Biochemist: The target is Anaerococcus 2-C-methyl-D-erythritol 4-phosphate cytidylyltransferase: MYKGKFLSAVITAAGSGTRMGLEINKPYLEIGSKKILELSLTTVTSIEEFDEIILVIREEDFSLATEILSLFRDPRIKMVAGGASREESTYNGLIALNPDSDLVLSHDGVRPFASRGLFLRVLKEMETYKAAISATKSKDTVKVANENGEVDFTPNREFVYNIQTPQGFDTRLIKSLYKKYFESEAKITDDSQLFEFFDRDEPVKIVEGEYSNIKMTTTEDIIFAKAFIKGER

The starting minibinder is: MTQEQREGAIWVILALVKARGQPDVNAEIMKKQMEKFSDEDLKELIRDAYYYFGYGNLNDEEVDAAIEEGVKQVALQ

Computed backbone of the complex, before any changes:
């Protein structure tokens, strides 16, 4: 419960990318003595305000995920199967939520370093907003290019953000926007982009993120993760 | 290790990850964390970087040689 509201988490780890050239799927890769997904769940389960936690997993990974879940013995956690896309996987998690869910935080299961404080900062903004997302200011100049790979323009860097998770939403609203999405030909790159297509009058609040809150995608991310974990001891 | 050797070890690790596209802000985070490492933890992270980047498993002499190369590179800055 968060200020009298039913609070849910949707943790997605249903991707099949093995971009690191390793045989094991990324959520189950060990950093130190803990799996990436185990690190993510440690933070999420430490948040007492969550009433339920839906973990979205590739069907073929259910036995691996069950092993990780046995370490937590947390009755809030339920597994559901992922879909054919990121959007279908997130939606599968959303439709599995308790009907009483008021607020949902969506989080990438391969972002193991999002702090408890970041989750709470997102929740704080949900007192005012129906959507709030973690983001960091871009430290680099960004260019927008045309189809020929030529520079089109340079956005004002003060207003350029790199998005992260957790992202918070009014549960009933985000579910309704996903229904509209699947009836459309729109393409999104993150859940908050649904508001740009289907509810433009509803603001999406940016919440100060964390540069250490990386998405684990490449082998050099393993070295970052090892340095970060060891230095936090 | 000496302080110069510790700085050399950190330099090697940062050079390897930057060459593979690690953003400067992430390299700065890594540097601060690695300054807290024991000497043995720094050497082990060098071995891990070489292993994961496909350069093989370094023995102790090879790790020491990498650290001394880092010392030379830091001195050139």
């Amino acid at each position: 419960m968060y200020k009298g509201k039913f609070l849910s988490a949707v943790i997605t780890a249903a991707g099949s990318g093995t971009r690191m050239g390793l045989e094991i799927n990324k959520p189950y890769l060990e950093i130190g003595s803990k799996k990436i997904l185990e690190l993510s769940l440690t933070t999420v389960t430490s948040i007492e305000e969550f009433d339920e936690i839906i973990l979205v997993i590739r069907e073929e990974d259910f036995s691996l995920a069950t092993e990780i879940l046995s370490l937590f013995r947390d009755p809030r956690i339920k597994m559901v199967a992922g879909g054919a896309s990121r959007e279908e996987s997130t939606y599968n998690g959303l439709i599995a939520l308790n009907p009483d869910s008021d607020l949902v935080l969506s989080h990438d299961g391969v972002r193991p370093f999002a702090s408890r404080g970041l989750f709470l900062r997102v929740l704080k903004e949900m007192e005012t907003y129906k959507a709030a997302i973690s983001a960091t200011k871009s430290k680099d100049t960004v260019k927008v290019a045309n189809e020929n790979g030529e520079v089109d323009f340079t956005p004002n860097r003060e207003f350029v953000y790199n998005i992260q998770t957790p992202q918070g939403f009014d549960t009933r609203l985000i579910k309704s926007l996903y229904k509209k999405y699947f009836e459309s030909e729109a393409k999104i790159t993150d859940d908050s982009q649904l508001f740009e297509f289907f509810d433009r009058d509803e603001p999406v609040k940016i919440v100060e993120g964390e540069y250490s809150n990386i998405k684990m995608t490449t082998t050099e991310d393993i070295i970052f993760a090892k340095a970060f974990i060891k230095g936090e001891r | 290790m000496t302080q110069e050797q510790r700085e050399g070890a950190i330099w090697v690790i940062l050079a390897l990850v930057k060459a593979r596209g690690q953003p400067d802000v992430n390299a700065e985070i890594m540097k601060k964390q690695m300054e807290k490492f024991s000497d043995e933890d720094l050497k082990e992270l060098i071995r891990d970087a070489y292993y994961y980047f496909g350069y093989g498993n370094l023995n102790d002499e090879e790790v020491d040689a990498a650290i001394e190369e880092g010392v030379k590179q830091v001195a050139l800055q």

Structural biologist: Every structure and outcome here is a computed prediction, not a laboratory measurement.

Biochemist: Would I29L/D41A likely compromise the binder's hold?

Structural biologist: Yes, likely severely. I29 in binder helix 2 nestles against target Y211, S212, F224 and F228, while D41 in helix 3 forms a salt bridge with target K230. The mutant cannot be placed reliably; altered branching or lost charge could be responsible.

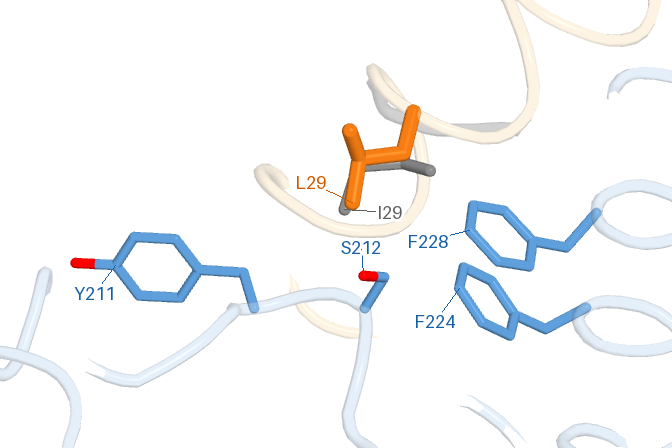
I29L beside target Y211, S212, F224 and F228, with the old side chain gray, the new orange and the target blue. In every panel, a dashed line is a polar contact in that particular model; the text goes by what most predictions agree on, which may be fewer bonds.

Biochemist: Does binding get worse or better with A49I/F53N?

Structural biologist: Much worse, most likely. In helix 3, A49 touches target I223, and F53 covers target T219, E220 and I223. No dependable arrangement emerges, perhaps because isoleucine crowds the site or asparagine removes hydrophobic cover.

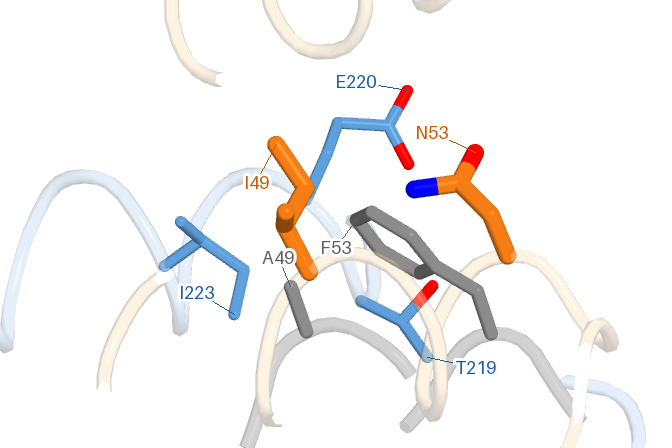
A49I/F53N beside target T219, E220 and I223.

Biochemist: How does I29Y/D41H stack up against the baseline?

Structural biologist: Far behind in predicted binding, with its placement uncertain. Tyrosine may be too large for I29's aromatic niche, and histidine cannot reproduce the salt bridge to target K230.

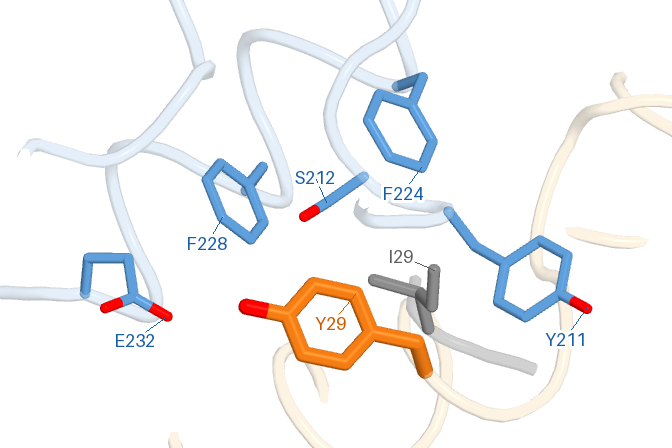
I29Y, overlaid on the earlier pose, near target Y211, F224 and F228.

Biochemist: What is predicted for complex formation with A19E/F53L?

Structural biologist: It is predicted to be favored, making this the baseline. Position 19 in helix 1 makes no lasting target contact either way. L53 keeps target T219 and E220 but leaves I223, while binder Y52 gains target I223 and K226. Leucine may give its neighbor room, though neither swap is isolated.

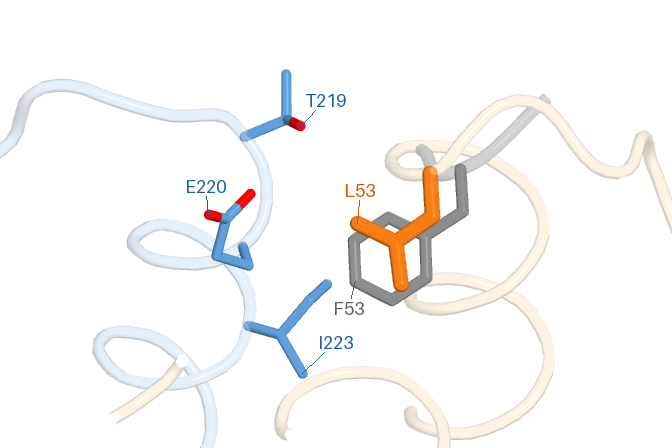
F53L beside target T219, E220 and I223.

Biochemist: Would D41E/Y52E loosen the hold?

Structural biologist: Yes, that is the prediction. E41 still touches target K230, but its salt bridge moves to R233. In helix 3, E52 keeps target I222 and pairs with K226, losing tyrosine's contact with I223. The new charge pairs may not repay those losses.

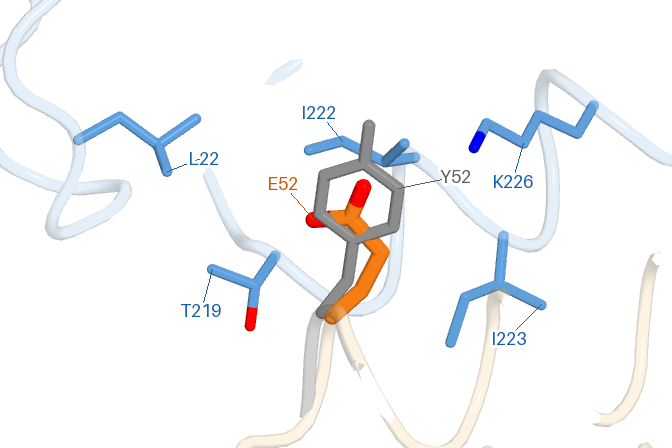
Y52E near target I222, I223 and K226.

Biochemist: Is binding worse or better with R20H/F37Y?

Structural biologist: Far worse, as modelled, with no trustworthy placement. R20 in helix 1 ordinarily meets target E220, and loop residue F37 lies against target A227 and K230. Histidine may lack the reach, or tyrosine's hydroxyl may fit poorly.

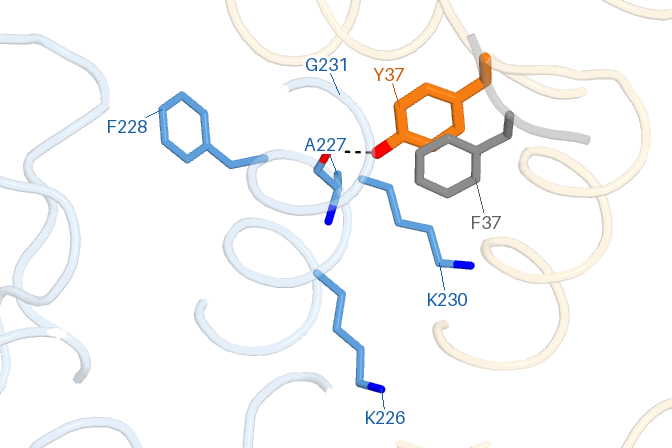
F37Y near target A227 and K230.

Biochemist: How does Q22M/Y52E compare with the baseline?

Structural biologist: Ahead on predicted binding, so both swaps carry forward. Loop residue 22 keeps target E220 and trades a hydrogen bond to D221 for contact with F224. E52 again pairs with target K226. Since Y52E also appears in a losing mutant, methionine against the aromatic ring plausibly helps.

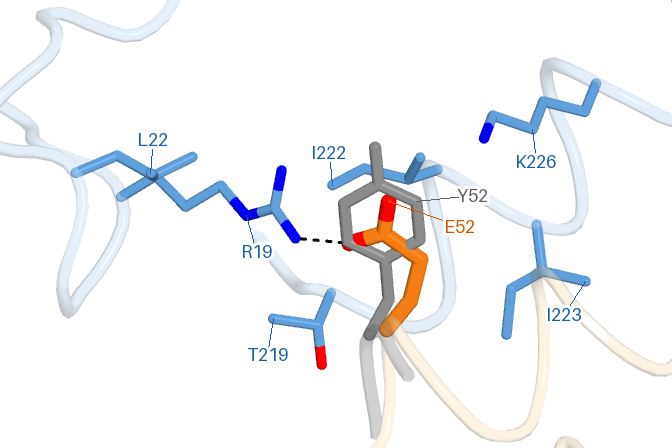
Y52E with target T219, I222, I223 and K226.

Biochemist: What should Q33E/M34L/A49G/L53M do to complex formation?

Structural biologist: It is predicted to be strongly disfavored. In helix 2, Q33 touches target F228 and G231 and hydrogen-bonds to E232, while M34 only grazes target A227. A49 and L53 both meet target I223. Glutamate could repel E232 and glycine could destabilize helix 3, but no reliable complex emerges to clarify the cause.

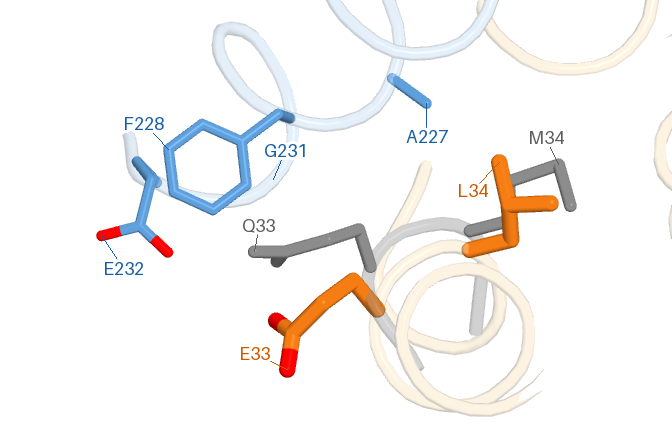
Q33E/M34L, overlaid on the earlier pose, near target A227, F228, G231 and E232.

Biochemist: Would M30E/Q33D compromise the hold?

Structural biologist: Yes, the predicted loss is large, and the placement uncertain. M30 in helix 2 rests on target I223, F224 and A227, where burying a charge should be costly. Aspartate also puts an acid near target E232.

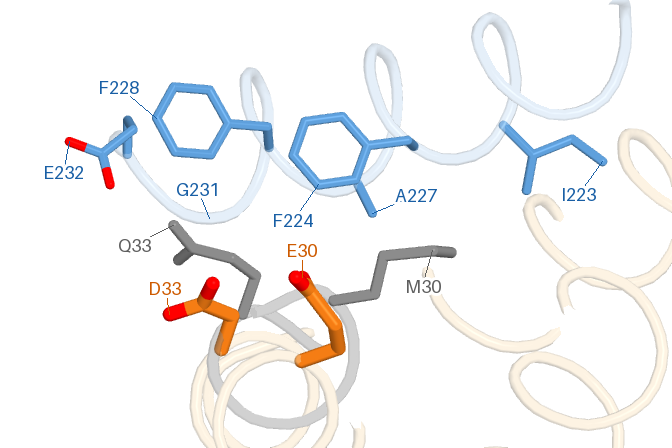
M30E/Q33D, overlaid on the earlier pose, near target I223, F224, A227 and E232.

Biochemist: Does V17A/A49V make binding worse or better?

Structural biologist: Much worse, by prediction. V17 in helix 1 sits against target E220 and I223, which alanine scarcely reaches. V49 still meets I223, but binder R20 and L53 lose target E220. Removing bulk here and adding it there may shift the helices.

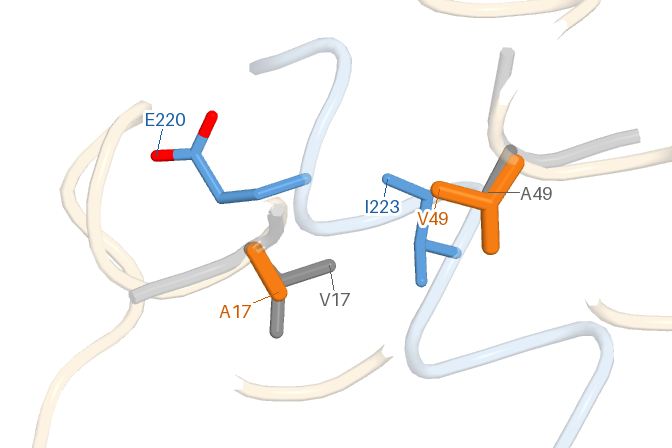
V17A/A49V beside target E220 and I223.

Biochemist: How does N26H/M30I stack up?

Structural biologist: Roughly level in predicted binding, so the baseline stays. In helix 2, H26 keeps target F224, adds I214 and hydrogen-bonds to the Y211 backbone. I30 retains target F224 and A227 but loses I223. Gains and losses may cancel.

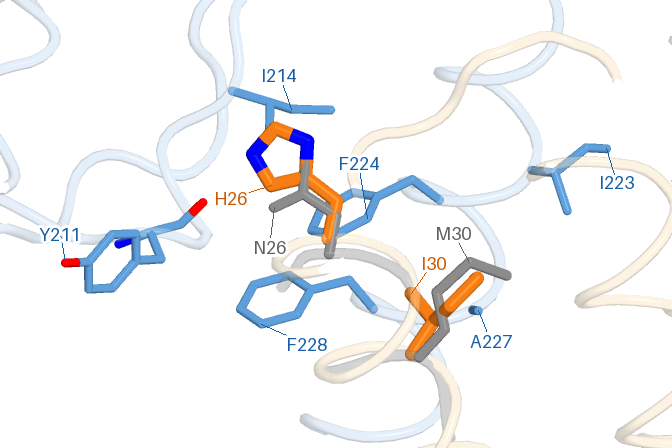
N26H/M30I near target Y211, I214, I223, F224 and A227.

Biochemist: What is the outlook for complex formation with R20K/E52M?

Structural biologist: It is predicted to be about unchanged, and neither swap is kept. K20 preserves the positive charge and the contact with target E220. M52 exchanges the salt bridge to target K226 for broader packing across T219, I222 and I223, possibly an even trade.

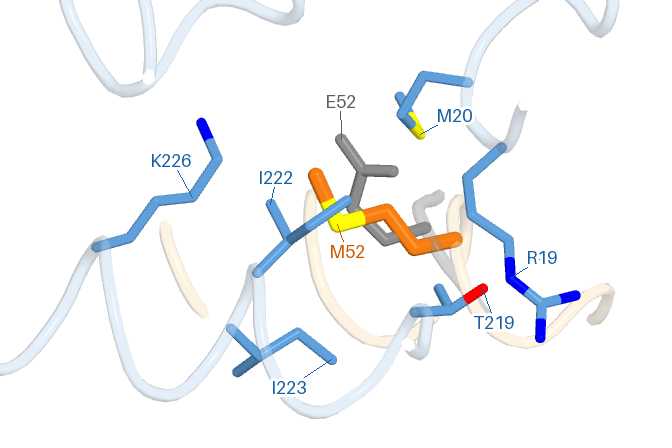
E52M near target T219, I222, I223 and K226.

Biochemist: Would M30L/L53N weaken the hold?

Structural biologist: Yes, a large loss is expected, with no dependable docking. Both original side chains touch target I223. Leucine may fit differently from methionine, and asparagine at 53 again accompanies a steep fall, suggesting that position needs a nonpolar group.

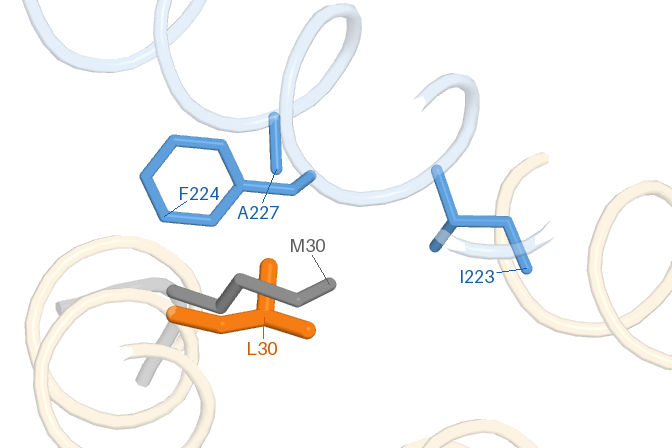
M30L beside target I223, F224 and A227.

Biochemist: Is binding worse or better with F37L/E52D?

Structural biologist: Neither, by prediction, so the baseline stands. L37 keeps target K230 but loses A227; D52 keeps the bridge to target K226 but loses I222. A new salt bridge between binder E44 and target K230 may compensate.

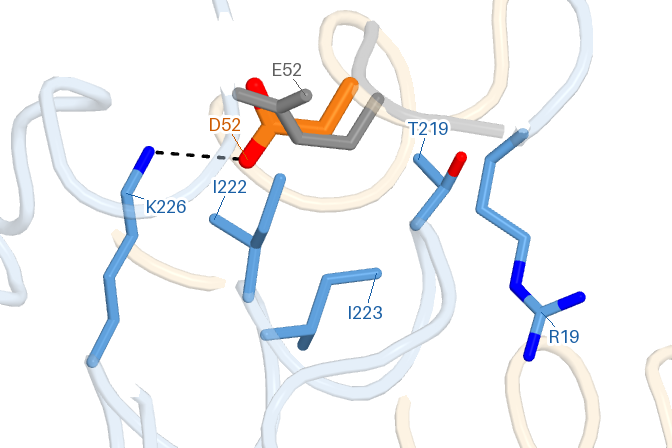
E52D near target I222 and K226.

Biochemist: Where does E4K/N26L/A27L/D41E stand against the baseline?

Structural biologist: Ahead in predicted binding, and all four swaps are kept. L26 retains target F224 and adds I214, suitable partners for leucine. E41 leaves target K230 to pair with R233. Positions 4 in helix 1 and 27 in helix 2 have no consistent target contact before or after. The added packing may help, but no swap earns sole credit.

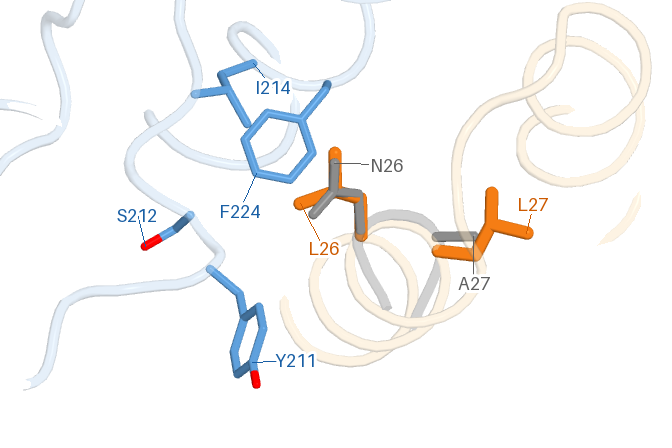
N26L/A27L near target Y211, S212, I214 and F224.

Biochemist: What would R20Q/M22Q/Q33S/F37M do to complex formation?

Structural biologist: It is predicted to be disfavored, so the baseline remains. Q20 still meets target E220, but Q22 only brushes E220, D221 and F224. Short S33 loses the hydrogen bond to target E232, and M37 keeps target K230 while losing A227. Thinner packing probably contributes.

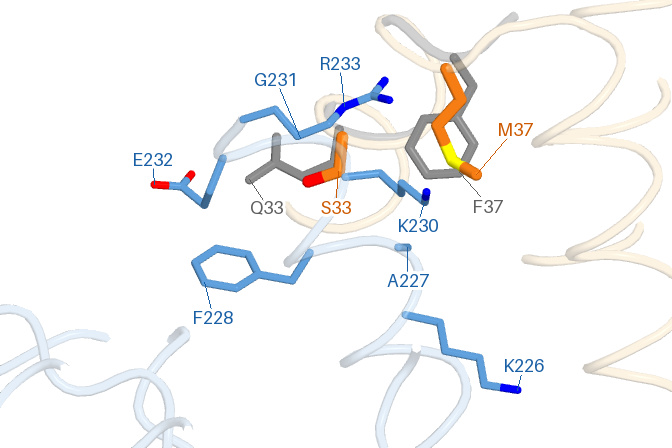
Q33S/F37M near target A227, F228, K230, G231 and E232.

Biochemist: Which design is best overall?

Structural biologist: The one carrying E4K/A19E/Q22M/N26L/A27L/D41E/Y52E/F53L, predicted to be far better than the start, with a confidently modelled interface: MTQKQREGAIWVILALVKERGMPDVLLEIMKKQMEKFSDEELKELIRDAYYELGYGNLNDEEVDAAIEEGVKQVALQ

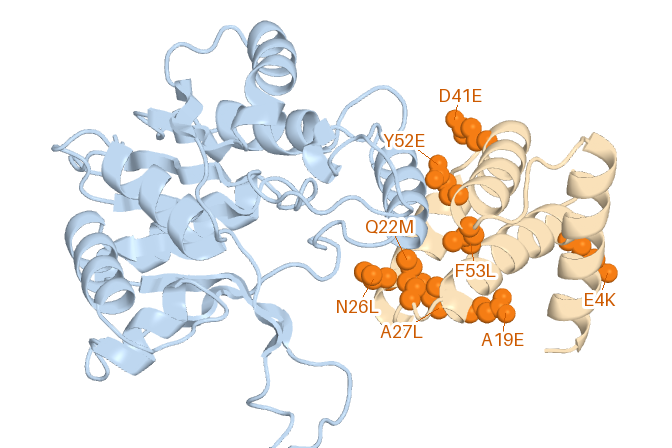
The final complex, with the target pale blue, the binder pale orange and changed side chains as orange spheres.

Biochemist: What does this target want from a binder?

Structural biologist: The predictions favor hydrophobic cover for the target helix bearing I223, F224, A227 and F228. Binder V17, M30, A49 and L53 surround I223; M22, L26 and I29 meet F224; and F37 and L45 cover A227. Around that core, binder Q33 hydrogen-bonds to target E232, while the acidic D48, E44 and E41 pair with target K226, K230 and R233, respectively. Binder position 52 appears to accept acidic or nonpolar side chains.

Because swaps come in groups, the cautions are inferences. On the binder, the predictions favor keeping isoleucine at 29, valine at 17 and alanine at 49, and avoiding acids at 30 and 33 and asparagine at 53.